# Mutating a minibinder against a GNAT family N-acetyltransferase

A helical phenylalanine, among lysines and beside a polar loop, marked the site on this target, a GNAT family N-acetyltransferase from Alphaproteobacteria. Binding was never measured; all structures and effects here were predicted.

Target sequence: MSTLIIEKAKLKNLKDLIYLLFEDDLGKDRENMSETSFNNYKKSFIKILNDSNNDIFIMILNDQIIGMMQLTFIPGLSMEGMTRCQIETVRIKKDYRNKGYGSELIKKGIEIAKLNKCGLIQLTSNKERLKAINFYKKLGFLSTHKSFKLDL

Starting binder: DEELERKLREFKRLIEEGKPSNSVTLFFLIMDMFEILLKKHGGDAEKAKEDLKRRVKKRVKDEKNLEKFRKIFKDSVRAFENYKKDVQKQ

Backbone model:
Amino acid sequence: MSTLIIEKAKLKNLKDLIYLLFEDDLGKDRENMSETSFNNYKKSFIKILNDSNNDIFIMILNDQIIGMMQLTFIPGLSMEGMTRCQIETVRIKKDYRNKGYGSELIKKGIEIAKLNKCGLIQLTSNKERLKAINFYKKLGFLSTHKSFKLDL
Amino acid sequence: DEELERKLREFKRLIEEGKPSNSVTLFFLIMDMFEILLKKHGGDAEKAKEDLKRRVKKRVKDEKNLEKFRKIFKDSVRAFENYKKDVQKQ
Repeated sequence: MSTLIIEKAKLKNLKDLIYLLFEDDLGKDRENMSETSFNNYKKSFIKILNDSNNDIFIMILNDQIIGMMQLTFIPGLSMEGMTRCQIETVRIKKDYRNKGYGSELIKKGIEIAKLNKCGLIQLTSNKERLKAINFYKKLGFLSTHKSFKLDL
Repeated sequence: DEELERKLREFKRLIEEGKPSNSVTLFFLIMDMFEILLKKHGGDAEKAKEDLKRRVKKRVKDEKNLEKFRKIFKDSVRAFENYKKDVQKQ
């Protein structure tokens, strides 16, 4: 019997999360993983774990982590104090892609945002990833805004 | 032990392949193998470290690859030991 669970990540999951980040071709530019770089991921994750407005969720299939997403809850002053939910870092393990798991993960994110009384959900997607754009549109997202990036 | 043997074979394959993109995987393979051996040796870190070095030296003969192993091993094991302590505090 297969079991599929989506739950908050814990510090013990850090290695699996890093693997998911590096499996994507866009994230494979590093020549070497070091004690220093591993510690940087750990420190950042500890900050996330200690932030009540920031959670990483993992998707577990039969005790194996096969996906992740990060939800950030952004309290706003406008719109009578509406809270927004931002979805980032959506990853599905390579062998599990195109099997509906991404859709299940995002649907869970929408459910969590509703439970947290968010008035909307937002995300950005690389404009060159047309399949990802169509994926989110099918889930009900609208592409209504432009995203600007400035590297510091 | 079959899991450990699979990881040792994969480690040998990747380190001999010599691609820079393998470094992340090699780092975590060492971490996984160290964890397995740490359990096998009842938590004795020094016995686990020596056992891992012995098993790698048995399979990897090229000195350049052994030097790469030594560098990655130092980083990976130190990272794991600090990480394990933080996980236990959760």

That phenylalanine, target F38, initially met binder F27, F28 and M31 on helix 2, and A79 and Y83 on helix 4. Each trial mutated the template, the best binder so far.

## Trial 1: L29A/D32P

L29A/D32P was predicted to destabilize the complex greatly, leaving no reliable pose. Binder L29 had only grazed target Y19, but D32 had formed a salt bridge with target K15. Proline removed that charge and may have distorted helix 2.

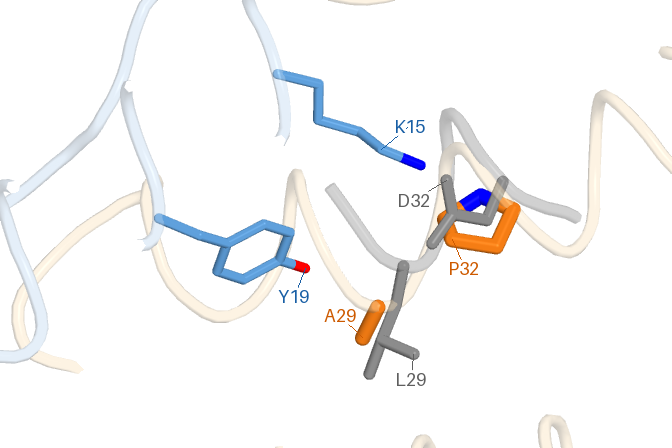
L29A/D32P overlaid on the earlier pose near target K15 and Y19, with old side chains gray, new ones orange and target residues blue. The close-ups each come from a single predicted structure, whose polar contacts are dashed; a bond that most other predictions lack is treated as absent in the text.

## Trial 2: P20K/F28Y/Y83E

P20K/F28Y/Y83E gave a far poorer predicted binder that could not be placed confidently. Binder Y83 had hydrogen-bonded to the backbone of target L11, K12 and L14 and, like binder F28, touched target F38. Glutamate probably suited this partly nonpolar patch badly.

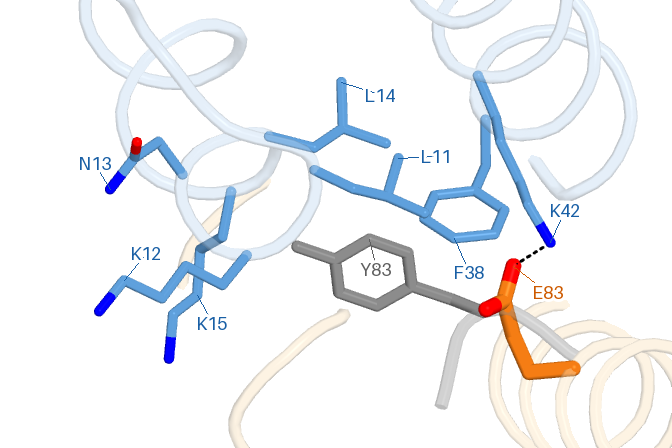
Y83E near target L11, K12, L14 and F38.

## Trial 3: F28L/F80Q/N82S

F28L/F80Q/N82S was predicted to stabilize the complex and became the template. Leucine still lay against target I18, Y19 and F38. On binder helix 4, Q80 and S82 gained hydrogen bonds to target K15 and K42 respectively, plausibly putting two largely idle positions to use.

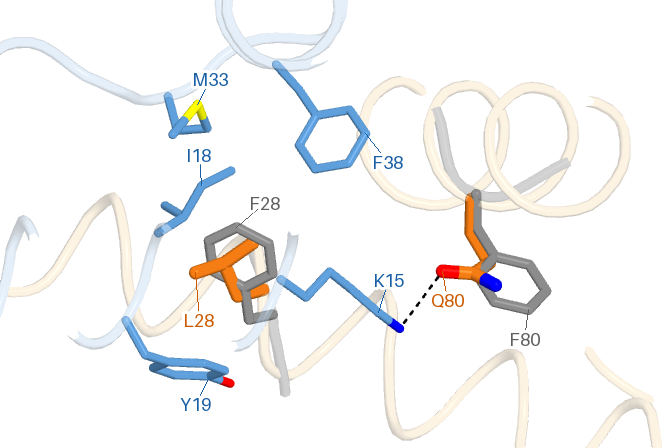
F28L/F80Q near target K15, I18, Y19 and F38.

## Trial 4: L29P/Q80Y/V87F

The L29P/Q80Y/V87F variant was a poorer predicted binder. Tyrosine lost the hydrogen bond to target K15, while phenylalanine simply kept valine's partners, target L11 and K12. Proline may also have strained helix 2.

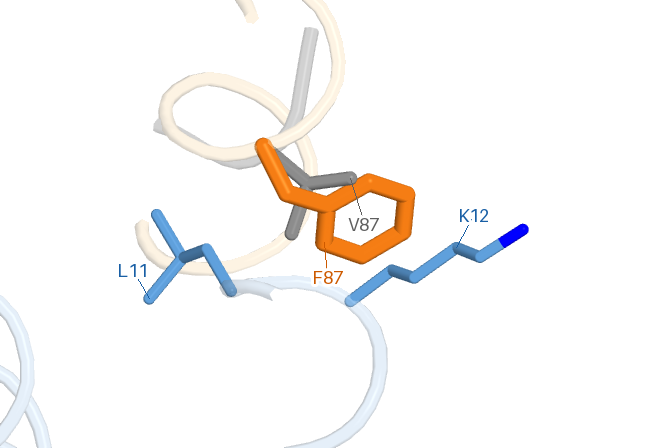
V87F beside target L11 and K12.

## Trial 5: P20M/L29V/D86N

P20M/L29V/D86N was predicted to destabilize the complex. Asparagine replaced the salt bridge to target K42 with a hydrogen bond, possibly a weaker attraction. The other new side chains hardly reached the target.

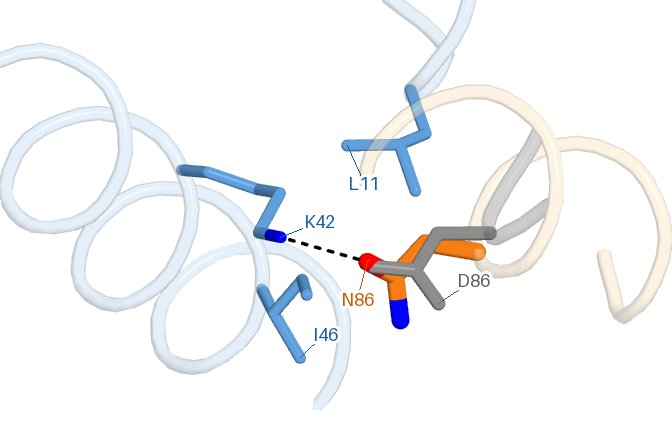
D86N near target L11, K42 and I46.

## Trial 6: F27E/A79S/D86E

With F27E/A79S/D86E, predicted stability was about unchanged, and the template stayed. The binder shifted, its E27 hydrogen-bonding to the backbone of target F38, perhaps offsetting the lost aromatic packing. Binder S79 made little contact, while E86 preserved the salt bridge to target K42.

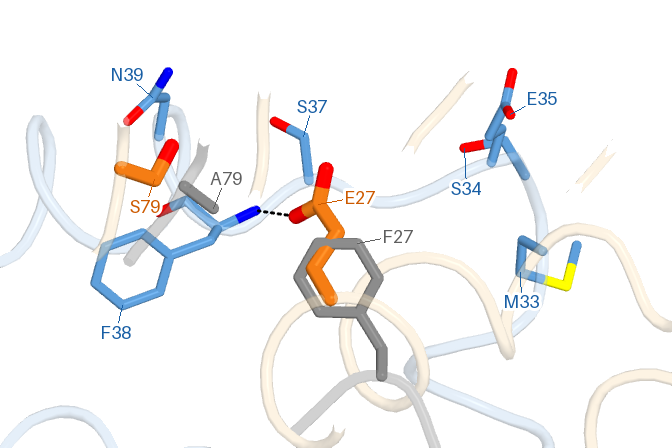
F27E/A79S near target M33, S34, E35 and F38.

## Trial 7: S21Q/D86Y

S21Q/D86Y made a much poorer predicted binder. Tyrosine rested on target I46 instead of pairing with target K42, and binder Y83 lost its hydrogen bond to target L14. Glutamine only brushed target R30, so the helix 4 losses seemed the likelier cause.

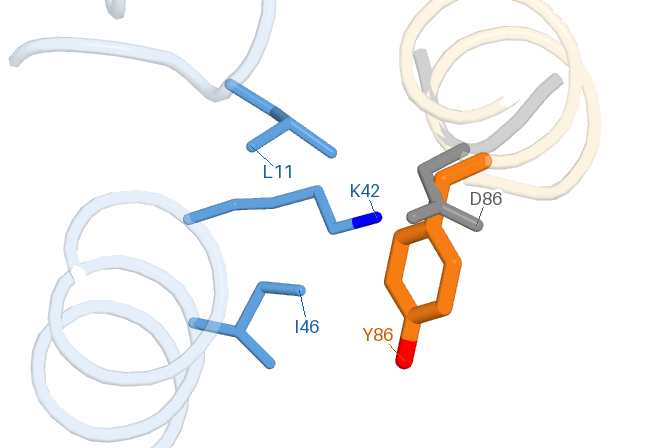
D86Y near target K42 and I46.

## Trial 8: S23G/M31R/Q90N

S23G/M31R/Q90N was predicted to destabilize the complex severely, and no dependable pose emerged. Binder M31 had packed against target K15 and F38, where arginine would probably face both like charge and burial. Glycine also removed the side chain that had hydrogen-bonded to target E31.

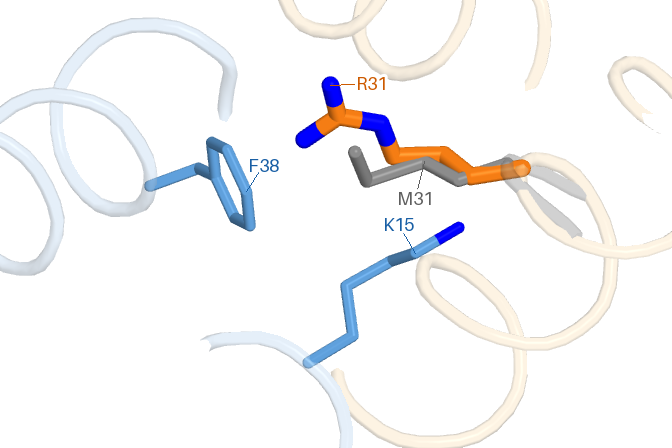
M31R overlaid on the earlier pose near target K15 and F38.

## Trial 9: V24F/Y83S/Q90F

A far poorer predicted binder resulted from V24F/Y83S/Q90F, its placement uncertain. Phenylalanine may have been too bulky where binder V24 had met target F22 and M33, and serine too short to replace binder Y83's packing and hydrogen bonds.

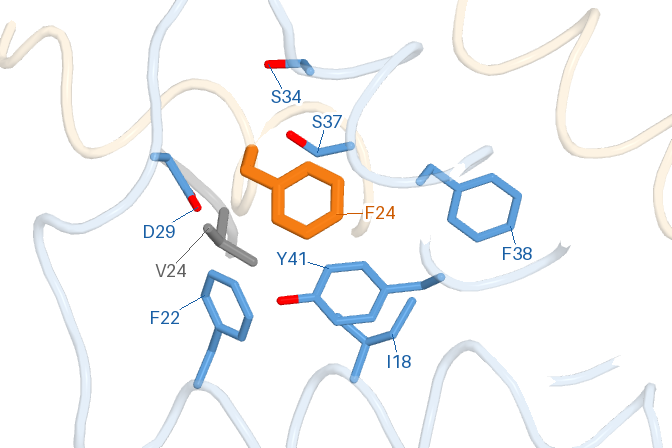
V24F near target I18, F22 and F38.

## Trial 10: P20G/S23L/A79N

P20G/S23L/A79N yielded a poorer predicted binder. Leucine could not replace serine's hydrogen bond to the backbone of target E31. Asparagine retained target F38 but lost target E35, and binder F27 parted from target M33 and S34, suggesting a looser hold on the loop.

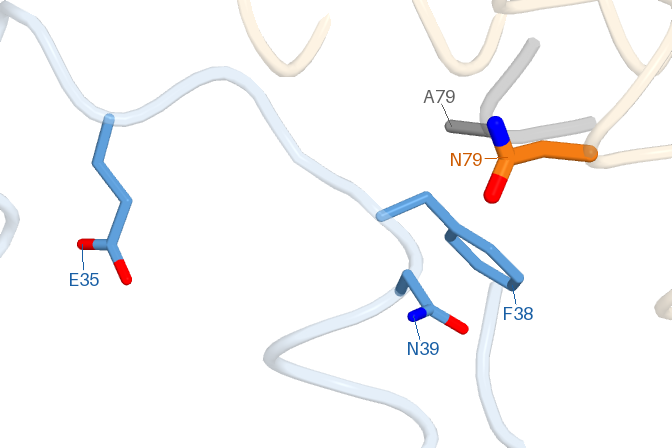
A79N near target E35, F38 and N39.

## Trial 11: S23Q/T25I

S23Q/T25I produced a better predicted binder and was carried forward. Glutamine moved the backbone hydrogen bond from target E31 to M33, packing there too. Isoleucine kept threonine's contact with target Y19, perhaps suiting the ring better, although binder L28 lost touch with target F38.

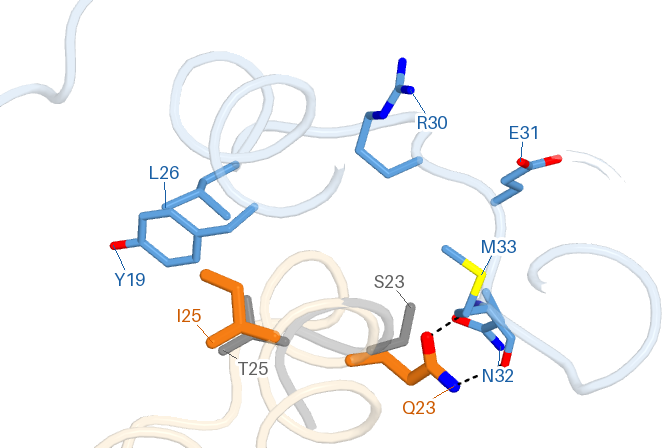
S23Q/T25I near target Y19, E31, N32 and M33.

## Trial 12: F27Y/D32T/Y83L

F27Y/D32T/Y83L left predicted stability much the same and was not kept. Leucine gave up binder Y83's hydrogen bonds but still covered target L11 and F38. Target K15 switched its salt bridge from binder D32 to binder E35, and binder Y27 bonded to the backbone of target E35, possibly compensating.

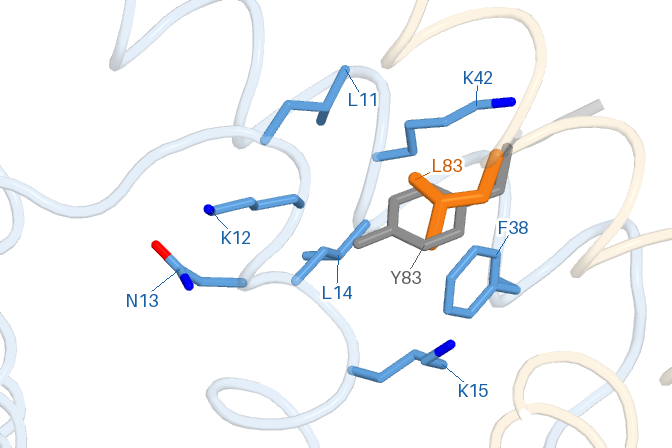
Y83L near target L11, K12, L14 and F38.

## Trial 13: L28I/D75F/Q80Y

L28I/D75F/Q80Y was predicted to destabilize the complex sharply. Isoleucine kept leucine's partners. The two aromatics, more likely culprits, made scant contact and forfeited hydrogen bonds to the target's E35 backbone and K15.

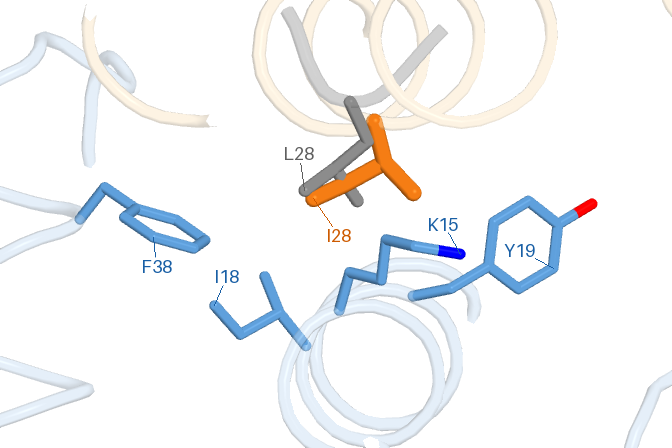
L28I near target K15, I18 and Y19.

## Trial 14: Q80L/V87I/Q90R

Q80L/V87I/Q90R gave a poorer predicted binder. Arginine reached target L49 and N50, and isoleucine kept valine's contacts. Leucine, however, could not hydrogen-bond to target K15, and binder D75 lost its bond to target E35; these losses may have outweighed the gains.

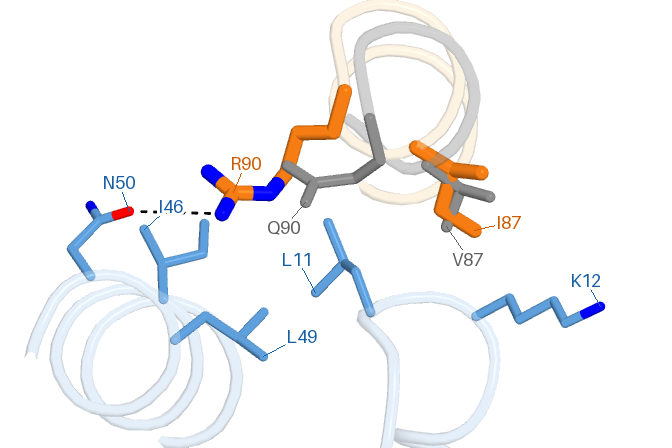
V87I/Q90R near target L11, K12, L49 and N50.

## Trial 15: S21G/N22A/V24P

S21G/N22A/V24P was predicted to stabilize the complex and became the template. Binder P20 and G21 formed backbone-to-backbone hydrogen bonds with target G27 and K28 respectively, while P24 still met target F22 and M33. Flexible glycine, with proline near the start of helix 2, may have helped the loops pair.

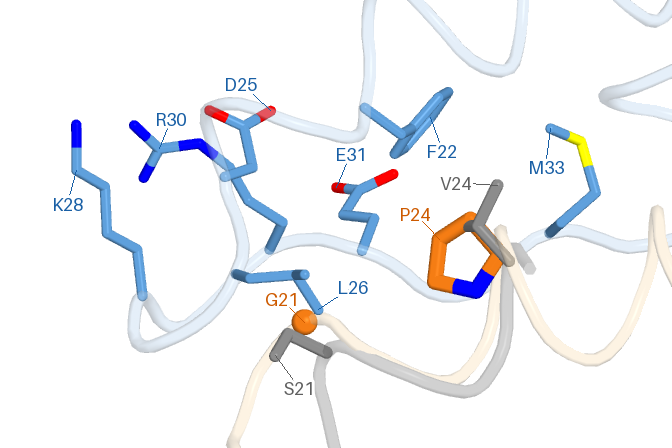
S21G/V24P near target F22, K28 and M33.

## Trial 16: F27W/D75Y

The F27W/D75Y variant was a far poorer predicted binder. Tryptophan exchanged target M33 and S34 for I18 and S37, tyrosine made no lasting contact, and binder P20 released target G27 and K28. The added bulk may have pried the loops apart.

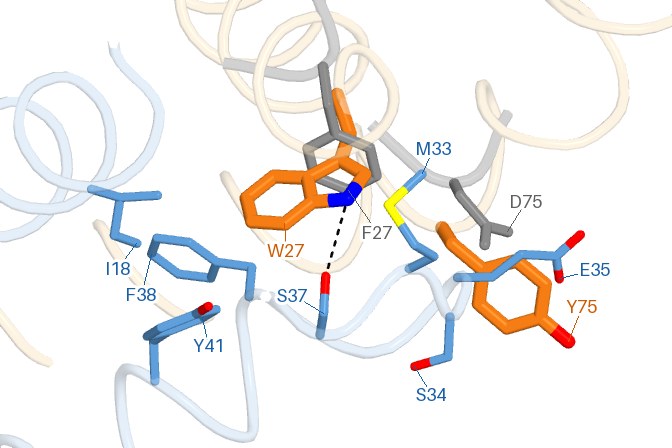
F27W/D75Y near target I18, E35, S37 and F38.

## Trial 17: K19Q/P24S/D32Q

K19Q/P24S/D32Q was predicted to destabilize the complex greatly. Serine traded packing against target M33 for a backbone hydrogen bond. Binder Q32 bonded to target D16, while binder E35 took over the salt bridge to target K15. These modest exchanges did not explain so large a drop.

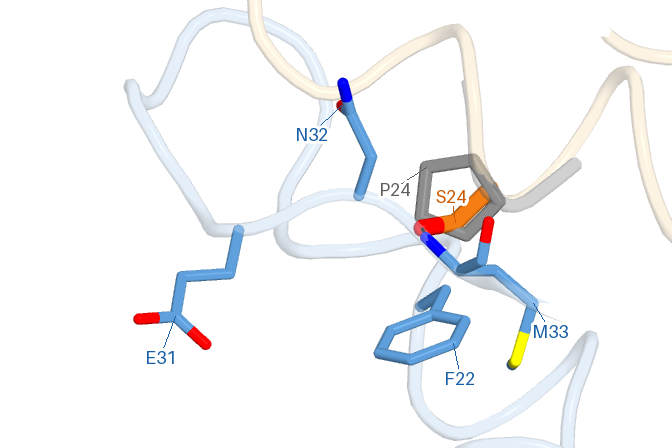
P24S near target F22 and M33.

## Trial 18: Q23Y/P24V/L28F

A poorer predicted binder came from Q23Y/P24V/L28F. Tyrosine lost the hydrogen bond to target M33, valine only skimmed target F22 and M33, and phenylalanine missed target Y19. Binder P20 also packed less against the target loop, suggesting a looser fit.

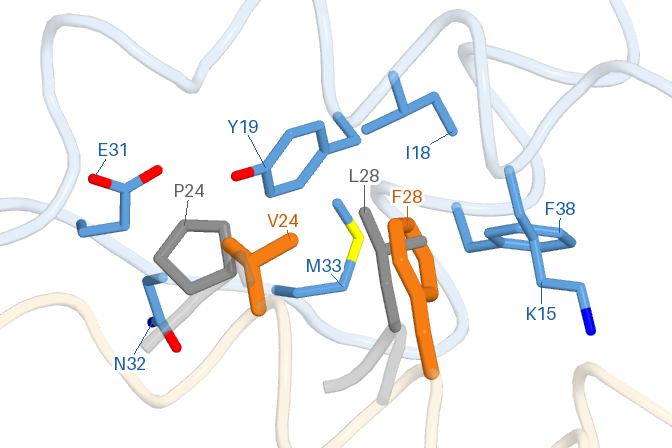
P24V/L28F near target I18, Y19, M33 and F38.

## The resulting design

The best design combined F28L/F80Q/N82S, S23Q/T25I and S21G/N22A/V24P, and was a far better predicted binder than the start.

Final sequence: DEELERKLREFKRLIEEGKPGAQPILFLLIMDMFEILLKKHGGDAEKAKEDLKRRVKKRVKDEKNLEKFRKIFKDSVRAQESYKKDVQKQ

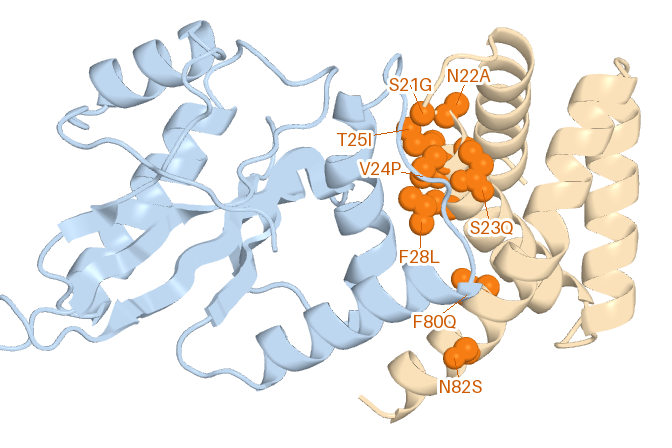
The final complex, target pale blue and binder pale orange, with mutated side chains as orange spheres.

## What this target wants

Mutations always came in groups, so individual preferences remained inferences. The predictions favored nonpolar binder residues P24, I25, F27, L28 and M31 over target I18, Y19, F22, M33 and F38, with binder P20, G21 and Q23 hydrogen-bonding to the target loop's backbone.

On binder helix 4, they favored a small residue at 79, polar Q80 and S82 and an acid at 86 for the target's lysines, and D75 despite the like charge of target E35. Binder position 83 suited tyrosine, with leucine tolerated alongside other changes.

They disfavored variants with mid-helix prolines at binder 29 or 32, aromatics at 24, 75 or 86, tryptophan at 27, arginine at 31, serine or glutamate at 83, and each tested replacement of Q80.